# A nanobody on the acidic, aromatic face of HoxF

A phenylalanine stands out from a helix near the start of the target chain, with more aromatic side chains beside it and a scatter of acidic residues around them. It is the natural landmark of this site: a greasy patch with a negatively charged rim. The target is HoxF, a subunit of the bacterial NAD-reducing hydrogenase, an enzyme that couples hydrogen oxidation to NAD reduction; the chain used here may be only one domain of it. The binder is a nanobody.

All structures here are computed, and each change in binding is read from how a structure prediction model scores the variant's interface; nothing has been measured.

Target sequence: MDEDDCMVNIAKFYLDFTQDESCGKCTPCRIGTKRMYEILDKITIGEGTMEDITKLRNLGKMIKDSALCGLGQTAPNPVLSTLEYFYDEYLAHIQDKRCPAGACKALAKYKIDADKCIGCTACARVCPVNCIEGKPKQKHVIDAEKCIACGACYTACKFDAVIRP

Starting nanobody: QVQLQESGGGLVQAGGSLRLSCAASGRTSNLKLMAWFRQTPGKEREFVAAILLSRGPPLYADSVKGRLTISRGNAKNTVSLQMNVLKPDDTAVYYCAALDIYRGRKEMYWGQGTQVTVSS

This is the structural model for those sequences.
Amino acid sequence: MDEDDCMVNIAKFYLDFTQDESCGKCTPCRIGTKRMYEILDKITIGEGTMEDITKLRNLGKMIKDSALCGLGQTAPNPVLSTLEYFYDEYLAHIQDKRCPAGACKALAKYKIDADKCIGCTACARVCPVNCIEGKPKQKHVIDAEKCIACGACYTACKFDAVIRP
Amino acid sequence: QVQLQESGGGLVQAGGSLRLSCAASGRTSNLKLMAWFRQTPGKEREFVAAILLSRGPPLYADSVKGRLTISRGNAKNTVSLQMNVLKPDDTAVYYCAALDIYRGRKEMYWGQGTQVTVSS
């Protein structure tokens, strides 16, 4: 999946574009768009909150009211429009910690199906960050907080016990 | 090493319409976005519209929303700007731009510009 399929990532991309191409002369535009980008980044890595939605709307209004150049006044529009027309994708990232487009790698959660796992330890042996716990002949469990979503465990499992997001 | 060619500019009366086109050529495999900017003499270049070449909604300046429409063209790496209900204030040189992103490096390429003149 391409980042272009995720509306939160599209909003981040347009903010980055407008920051790079804006005049940069006014503090509300420069600081406000950077702060919006940081909030969107939080959302794409699963750290977003419902309060962040309110912050994005308030920042967008402040930037539009305060910016001195046309691009600065326009910069929050991709965020505000995706919040309006693709709100469910924002909720999925915030409430479900899931990217519907599958583009946000920090939200790609690998999981082990305990019913299929026989405890062969192959997944734990290949994990580069040692996020999989289990002793031989025991069901193995992925620590989702440590997982980097590399997929090595999925490839290594011969019993189809690793579930891809 | 990306070249941009604008076309479609000209003279039109207020209330009229024009359609601008821009085609990118050269090393275009890493182009992500294309955009239109405009500039009147004595003023800074002003953003008009942008669109990702893959998918997703376009971005518009507030001053042109509802009147100007950017869209992906039929040919690869081509965009158009449909300009309706034109006002004398829309008079400017319109520049096409394309954003290349390769392994985190960003470069913006610019066309030569096409004049749009809206007479009252």

Residues are numbered sequentially along each chain, not by an antibody scheme.

## The site and the starting interface

The landmark is the target's Phe13, flanked by its Ile10, Tyr14 and Phe17. In the starting model, binder residues Leu33 in CDR1, Leu52 in CDR2, and Leu99 and Ile101 in CDR3 all rest against Phe13. Binder Leu59, late in CDR2, covers target Tyr14, Thr74 and Pro78. Charge pairs frame this core: binder Lys32 with target Asp4, binder Arg55 with target Asp5, and binder Lys106 with target Asp16 and Asp20.

Each step below applies its mutations to the reference, meaning the best design so far.

## The CDR2 tip and CDR3

The first step is Gly56Met/Ile101Leu. The pair is predicted to improve binding and becomes the reference. Gly56, at the tip of CDR2, only grazes target Ile10, whereas Met56 reaches target Pro78 and Thr82. In CDR3, Leu101 keeps the contact with target Phe13 that Ile101 had. Nearby, binder Leu59 adds target Asn77 and Leu99 adds target Phe17, while the backbone hydrogen bonds from binder Leu52 and Pro57 to target Tyr14 disappear, as does the contact between binder Phe47 and target Phe17. A likely reason for the gain is the hydrophobic surface that methionine supplies and glycine lacks, though the two mutations are not separated.

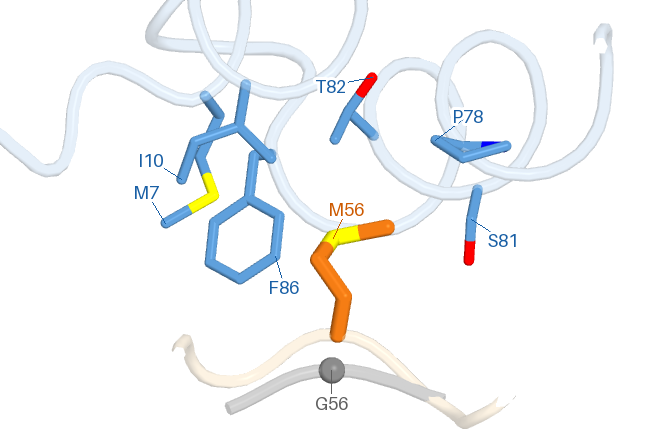
Close-up of Gly56Met, with the old binder laid onto the new pose: old side chain gray, new one orange, and target residues including Pro78 and Thr82 blue. The close-ups each come from a single predicted structure, whose polar contacts are dashed; the description keeps to bonds found in a majority of the models.

The next step takes Ala50Leu in CDR2 together with Met108Arg in CDR3. This variant ranks far lower, so the reference stays. In the reference, Ala50 lightly touches target Tyr14, and Met108 lies against target Phe17 and Glu21. The model finds no dependable arrangement for the variant, so its new contacts cannot be read. Arginine's positive charge might seem to suit Glu21, so charge alone does not explain the result; the added bulk at position 50 is one possible cause.

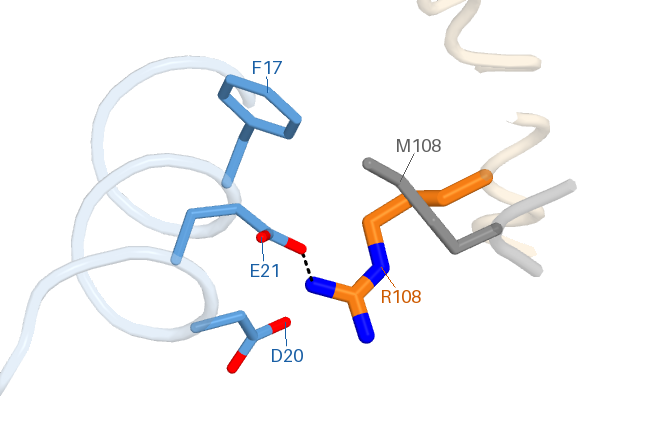
Close-up of Met108Arg beside target Phe17, Asp20 and Glu21.

## The hydrophobic stretch of CDR2

Leu52Ile/Leu59Phe changes two neighbors in the core of the interface. It comes out far behind in the prediction, and the reference is unchanged. Leu52 touches target Ile10, Phe13, Tyr14 and Pro78; Leu59 touches target Tyr14, Thr74, Asn77 and Pro78. With both replaced, no trustworthy pose emerges. Both new residues are hydrophobic, so the trouble may lie in shape: isoleucine branches differently from leucine, and phenylalanine is larger. Which of them matters more is not shown.

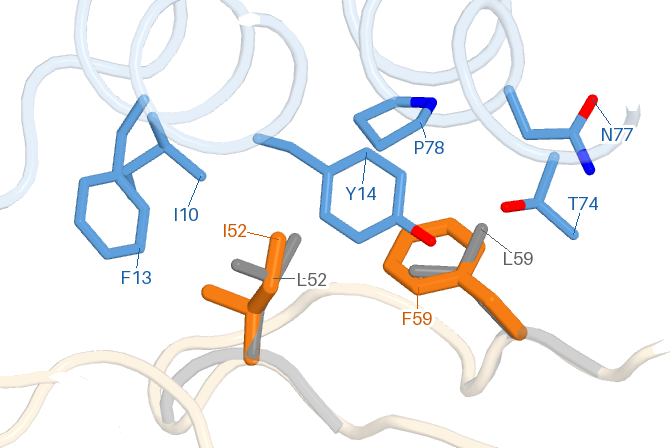
Close-up of Leu59Phe and Leu52Ile, the variant laid onto the earlier design's pose, near target Phe13, Tyr14 and Pro78.

Ser54Asp/Leu59Trp returns to position 59 with a still larger aromatic ring. The pair is predicted to destabilize the complex badly and is not carried forward. Ser54 makes only slight contact with target Ile10, while Leu59 holds its four-residue patch on the target. Again the model does not settle on a reliable placement. Aspartate adds negative charge close to a target surface already rich in aspartates, which is a plausible liability, but the tryptophan could equally be responsible.

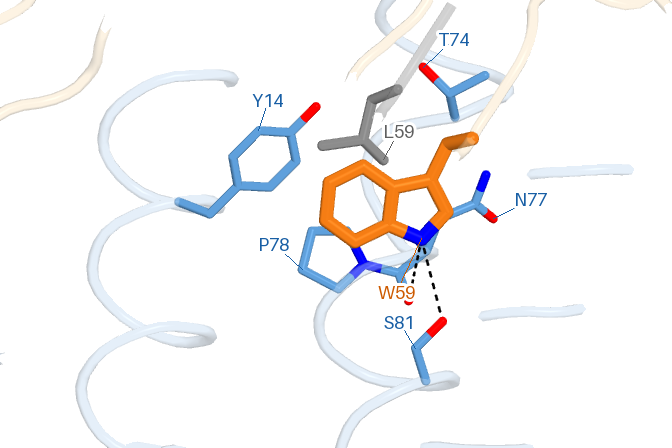
Close-up of Leu59Trp with target Tyr14, Thr74, Asn77, Pro78 and Ser81.

Arg55Phe/Met56Gly alters two adjacent residues at the tip of the loop. Its predicted binding is much poorer, and the reference stands. Arg55 has no lasting target contact in this reference, and Phe55 merely brushes target Asp4, Asp5 and Ile10. Gly56 gives up Pro78 and Thr82, keeping a faint touch on Ile10. Some contacts return: binder Phe47 and Ala50 meet target Phe17, and the backbone of binder Leu52 again hydrogen-bonds to target Tyr14. Contacts from binder Leu59 to target Asn77 and from binder Leu99 to target Phe17 are lost. The missing hydrophobic side chain at 56 is a reasonable suspect, with Phe55's share unknown.

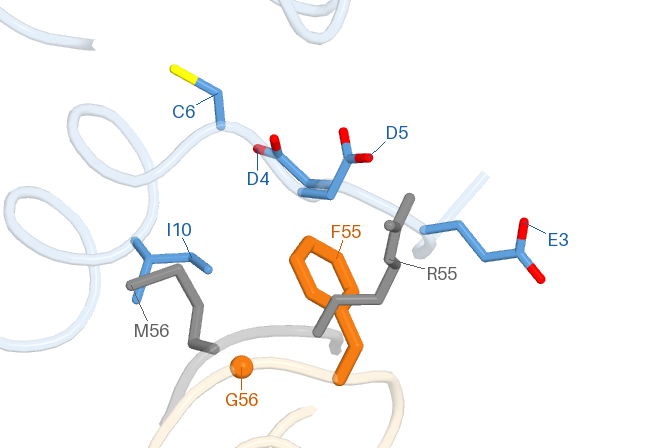
Close-up of Arg55Phe and Met56Gly, the old binder laid onto the new pose, near target Asp4, Asp5 and Ile10.

Leu33Ala/Leu59Gly trims one side chain in CDR1 and removes another in CDR2. The variant falls far below the reference in the ranking, and the reference is kept. Leu33 lies against target Phe13, Tyr14 and Phe17, and Leu59 covers Tyr14, Thr74, Asn77 and Pro78. No dependable pose is available for the variant. Both mutations shrink hydrophobic side chains that face the aromatic patch, which probably weakens the core, but their effects cannot be divided.

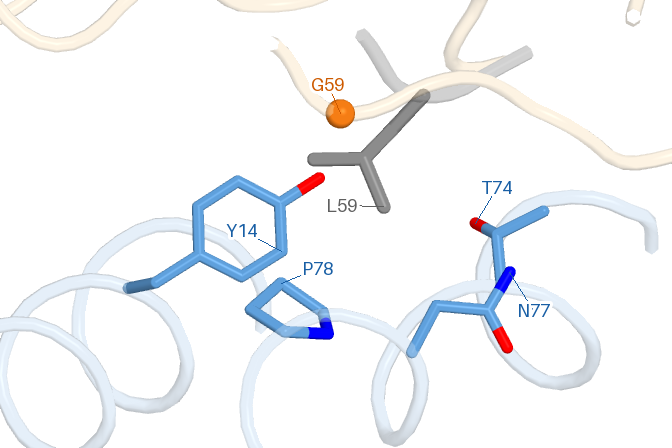
Close-up of Leu59Gly with target Tyr14, Thr74, Asn77 and Pro78.

Asn30Ser/Met56Gly combines a CDR1 mutation with the return of glycine at position 56. It is predicted to impair binding strongly, leaving the reference in place. Residue 30 has no steady contact with the target as either asparagine or serine. Gly56 has none either, whereas Met56 reached target Pro78 and Thr82. Three interactions appear elsewhere: binder Phe47 against target Phe17, a hydrogen bond from the backbone of binder Leu52 to target Tyr14, and one from the side chain of binder Arg55 to the backbone of target Asp5. They do not rescue the prediction. The lost hydrophobic contact at 56 is the more visible explanation, though not an isolated one.

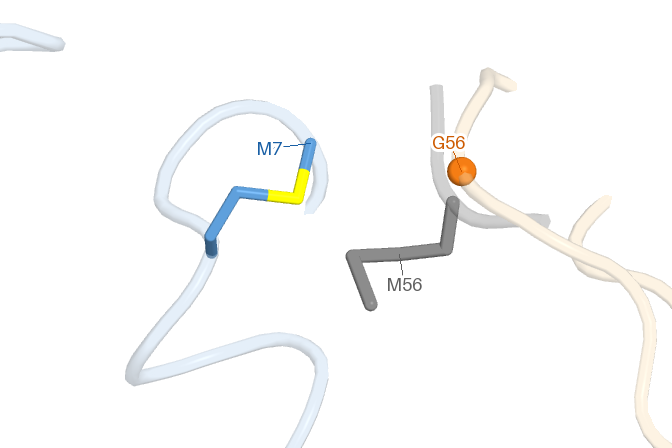
Close-up of Met56Gly, the old binder laid onto the new pose, with target Met7.

## Where CDR1 meets CDR2

Leu33Phe/Leu52Ile reshapes two hydrophobic residues that share target Phe13. The variant ranks lower than the reference, a plain loss, and is set aside. Phe33 still meets target Tyr14 and Phe17 but no longer Phe13. Ile52 keeps only Pro78, giving up Ile10, Phe13 and Tyr14. Binder Lys106 moves against Phe13, which does not make up the difference. The likely reason is reduced hydrophobic cover over Phe13, to which both positions contribute.

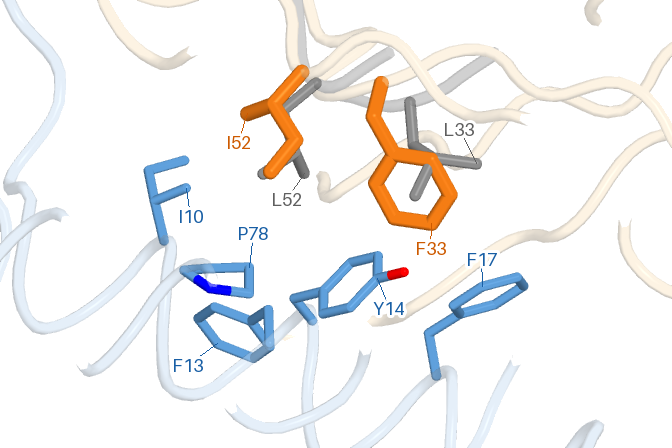
Close-up of Leu52Ile and Leu33Phe around target Ile10, Phe13, Tyr14, Phe17 and Pro78.

## The CDR2 tip and its neighbors

Leu53Asn/Met56Leu puts a polar residue at 53 and a different hydrophobic one at 56. It comes out ahead in the prediction and becomes the new reference. Leu53 has no steady target contact. The side chain of Asn53 hydrogen-bonds to the backbone of target Asp2 and to Asp5, and it also rests against Asp2 and Met7. Leu56 trades target Pro78 for Met7 and Phe86 while keeping Thr82. Around them, binder Ser54 hydrogen-bonds to target Asp2 through both its backbone and its side chain, and the side chain of binder Arg55 bonds to the backbone of Asp2. Binder Leu33 loses Phe13. Asparagine's polar amide probably suits this acidic end of the target better than leucine does, but the gain belongs to the pair.

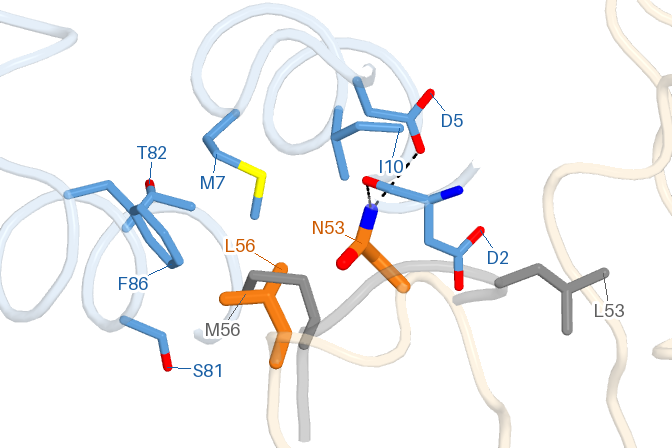
Close-up of Met56Leu and Leu53Asn with target Asp2, Asp5, Met7 and Phe86.

Leu59Tyr/Lys106Asn changes one residue in CDR2 and one in CDR3. Predicted binding drops sharply, and the reference remains. Tyr59 touches the same four target residues as Leu59. Lys106 has salt bridges to target Asp16 and Asp20; Asn106 instead has a hydrogen bond to Asp16 and a contact with Phe13. Binder Asn53 also loses its hydrogen bonds to Asp2 and Asp5 and its contact with Met7. Neutral asparagine cannot replace lysine's charge pairing, which may account for part of the loss.

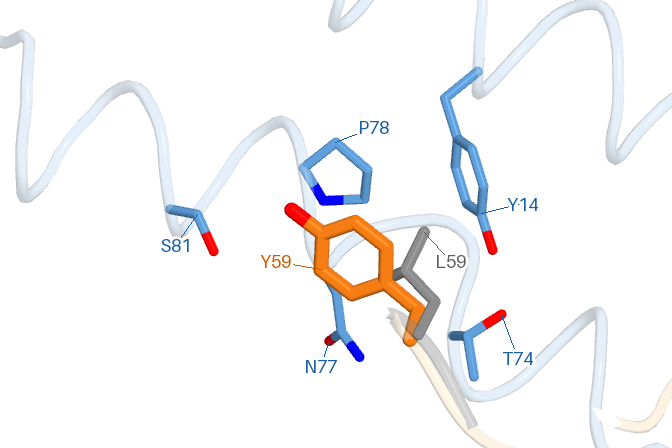
Close-up of Leu59Tyr with target Tyr14, Thr74, Asn77, Pro78 and Ser81.

Leu52Phe/Arg55Gly enlarges one CDR2 side chain and deletes another. It is predicted to be much worse than the reference, which is retained. Phe52 keeps target Ile10, Tyr14 and Pro78 but loses Phe13. In this reference, the side chain of Arg55 hydrogen-bonds to the backbone of target Asp2 and Asp5 and lies along Glu3, Met7 and Phe86; Gly55 has no steady contact. Asn53 loses its hydrogen bonds and its contact with Asp2 as well. New contacts from binder Arg45 to target Glu21, a salt bridge, and from binder Lys106 to target Phe13 do not compensate. Glycine has no side chain to do arginine's work, a likely contributor beside the change at 52.

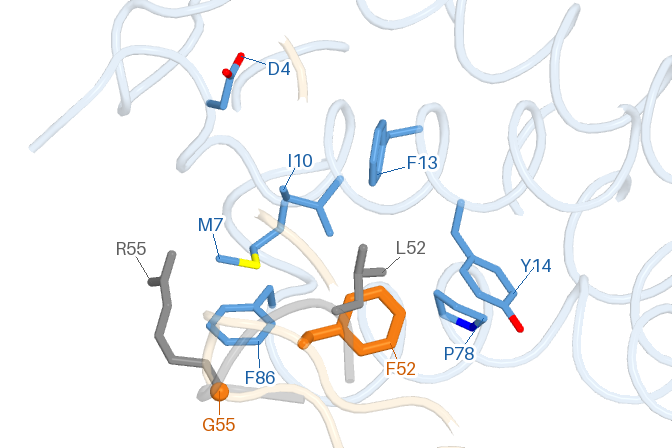
Close-up of Leu52Phe and Arg55Gly with target Met7, Phe13, Tyr14 and Phe86.

Arg55Leu/Leu59Val offers smaller, uncharged hydrophobic residues at both positions. It ranks level with the reference, which therefore stays. Leu55 lacks arginine's hydrogen bonds and its contact with target Glu3, but it rests against Asp2, Met7 and Phe86. Val59 keeps all four contacts of Leu59. Binder Phe47 gains target Thr74 and binder Pro57 gains Ser81, while Asn53 loses its bond to the Asp2 backbone and its contact with Met7. Leucine's hydrophobic contact at 55 may offset the lost polar ones.

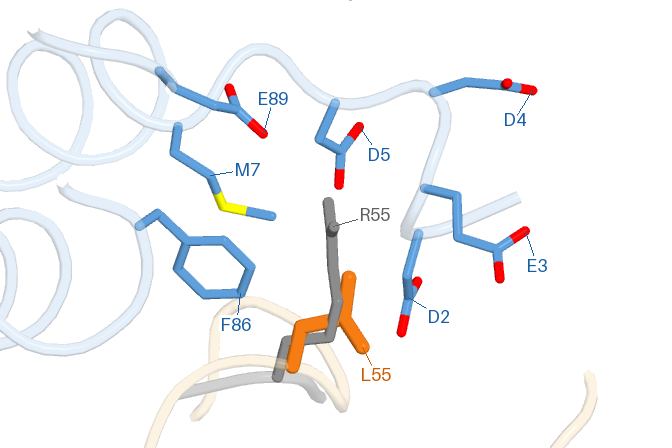
Close-up of Arg55Leu with target Asp2, Glu3, Asp5, Met7 and Phe86.

Pro57Leu/Leu59Tyr brings tyrosine to 59 again, with a new partner. The variant is predicted to destabilize the complex by a wide margin, and the reference is unchanged. Pro57 has only a light touch on target Ser81, while Leu59 holds its usual patch. The model gives no reliable pose, so the contacts do not explain the result or show which mutation drives it.

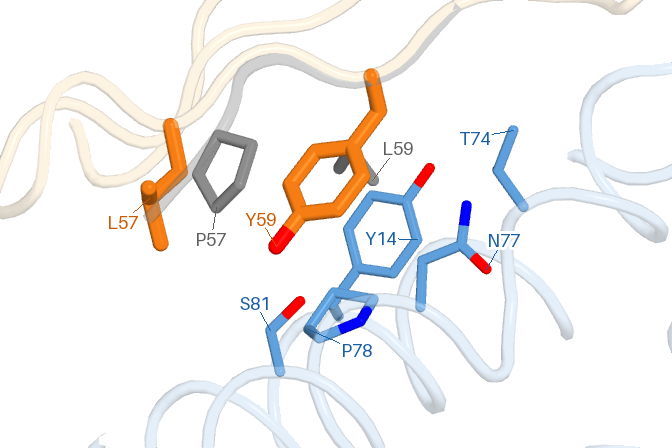
Close-up of Leu59Tyr and Pro57Leu, the variant laid onto the earlier design's pose, with target Tyr14, Asn77, Pro78 and Ser81.

## CDR1 and its partners across the interface

Lys32Pro/Leu56Gly acts on both CDR1 and the CDR2 tip. It ranks far below the reference and is not kept. Lys32 pairs with target Asp5 and lies against Phe13; Leu56 touches Met7, Thr82 and Phe86. No trustworthy arrangement is found for the variant. The mutations remove a positive charge facing an aspartate and a hydrophobic side chain facing a hydrophobic pocket, so either loss, or both, could matter.

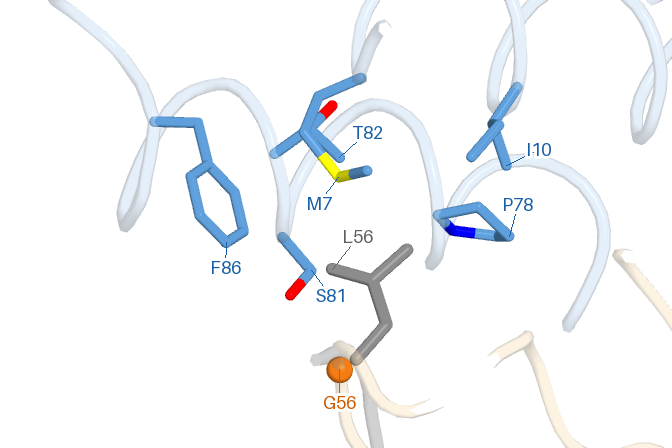
Close-up of Leu56Gly with target Met7, Pro78, Thr82 and Phe86.

Ser29Lys/Leu99Lys adds two positive charges, one in CDR1 and one in CDR3. The pair is predicted to stabilize the complex and becomes the reference. Ser29 barely reaches target Met1, and Lys29 has no steady contact. Lys99 keeps Leu99's contacts with target Phe13 and Phe17 and adds a salt bridge to Asp20. Binder Lys32 gains a salt bridge to Asp2 and a contact with Asp5, and Leu33 regains Phe13. In exchange, Leu56 loses Phe86, and Lys106 loses its contact and salt bridge with Asp16. Lysine's positive charge beside Asp20 plausibly helps, although Lys29's share is untested.

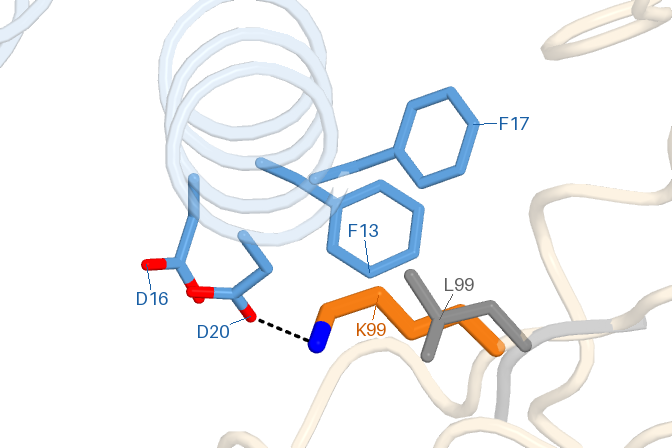
Close-up of Leu99Lys with target Phe13, Asp16, Phe17 and Asp20.

## The best design

The overall best is this Ser29Lys/Leu99Lys variant, which also carries Leu53Asn, Leu56 and Leu101 from earlier steps. Its predicted binding is far better than the starting design's, and its modelled interface is confident. Whether it binds in reality is unknown.

Best design: QVQLQESGGGLVQAGGSLRLSCAASGRTKNLKLMAWFRQTPGKEREFVAAILNSRLPPLYADSVKGRLTISRGNAKNTVSLQMNVLKPDDTAVYYCAAKDLYRGRKEMYWGQGTQVTVSS

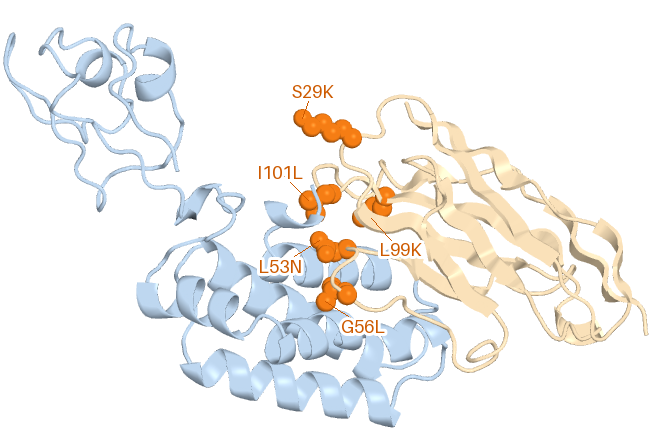
The whole final complex, target pale blue and binder pale orange, with the side chains that differ from the start shown as orange spheres.

## What this target wants from a binder

The predictions favor a hydrophobic center with polar and positively charged residues around it. Over target Phe13, Tyr14 and Phe17, leucine is the best choice tried at binder positions 33 and 52; alanine or phenylalanine at 33, and isoleucine or phenylalanine at 52, appear only in losing pairs. Position 59 favors a mid-sized aliphatic side chain: valine holds level in its pair, while glycine, phenylalanine, tyrosine and tryptophan all appear in pairs that rank far lower.

At position 56, a medium hydrophobic side chain, methionine or leucine, is favored over glycine, which falls far behind each time it returns. At the target's acidic start, asparagine at 53 and arginine at 55 offer hydrogen bonds. Leucine at 55 also holds level, but pairs with glycine or phenylalanine there do poorly.

Lysines at 32, 99 and 106 suit the surrounding aspartates. Positive charge is not welcome everywhere, though: arginine at 108 appears in a strongly losing pair. The predictions also advise against aspartate at 54, proline at 32, and leucine at 50 or 57. Because every step changes two residues, these are leanings for each position, not isolated effects.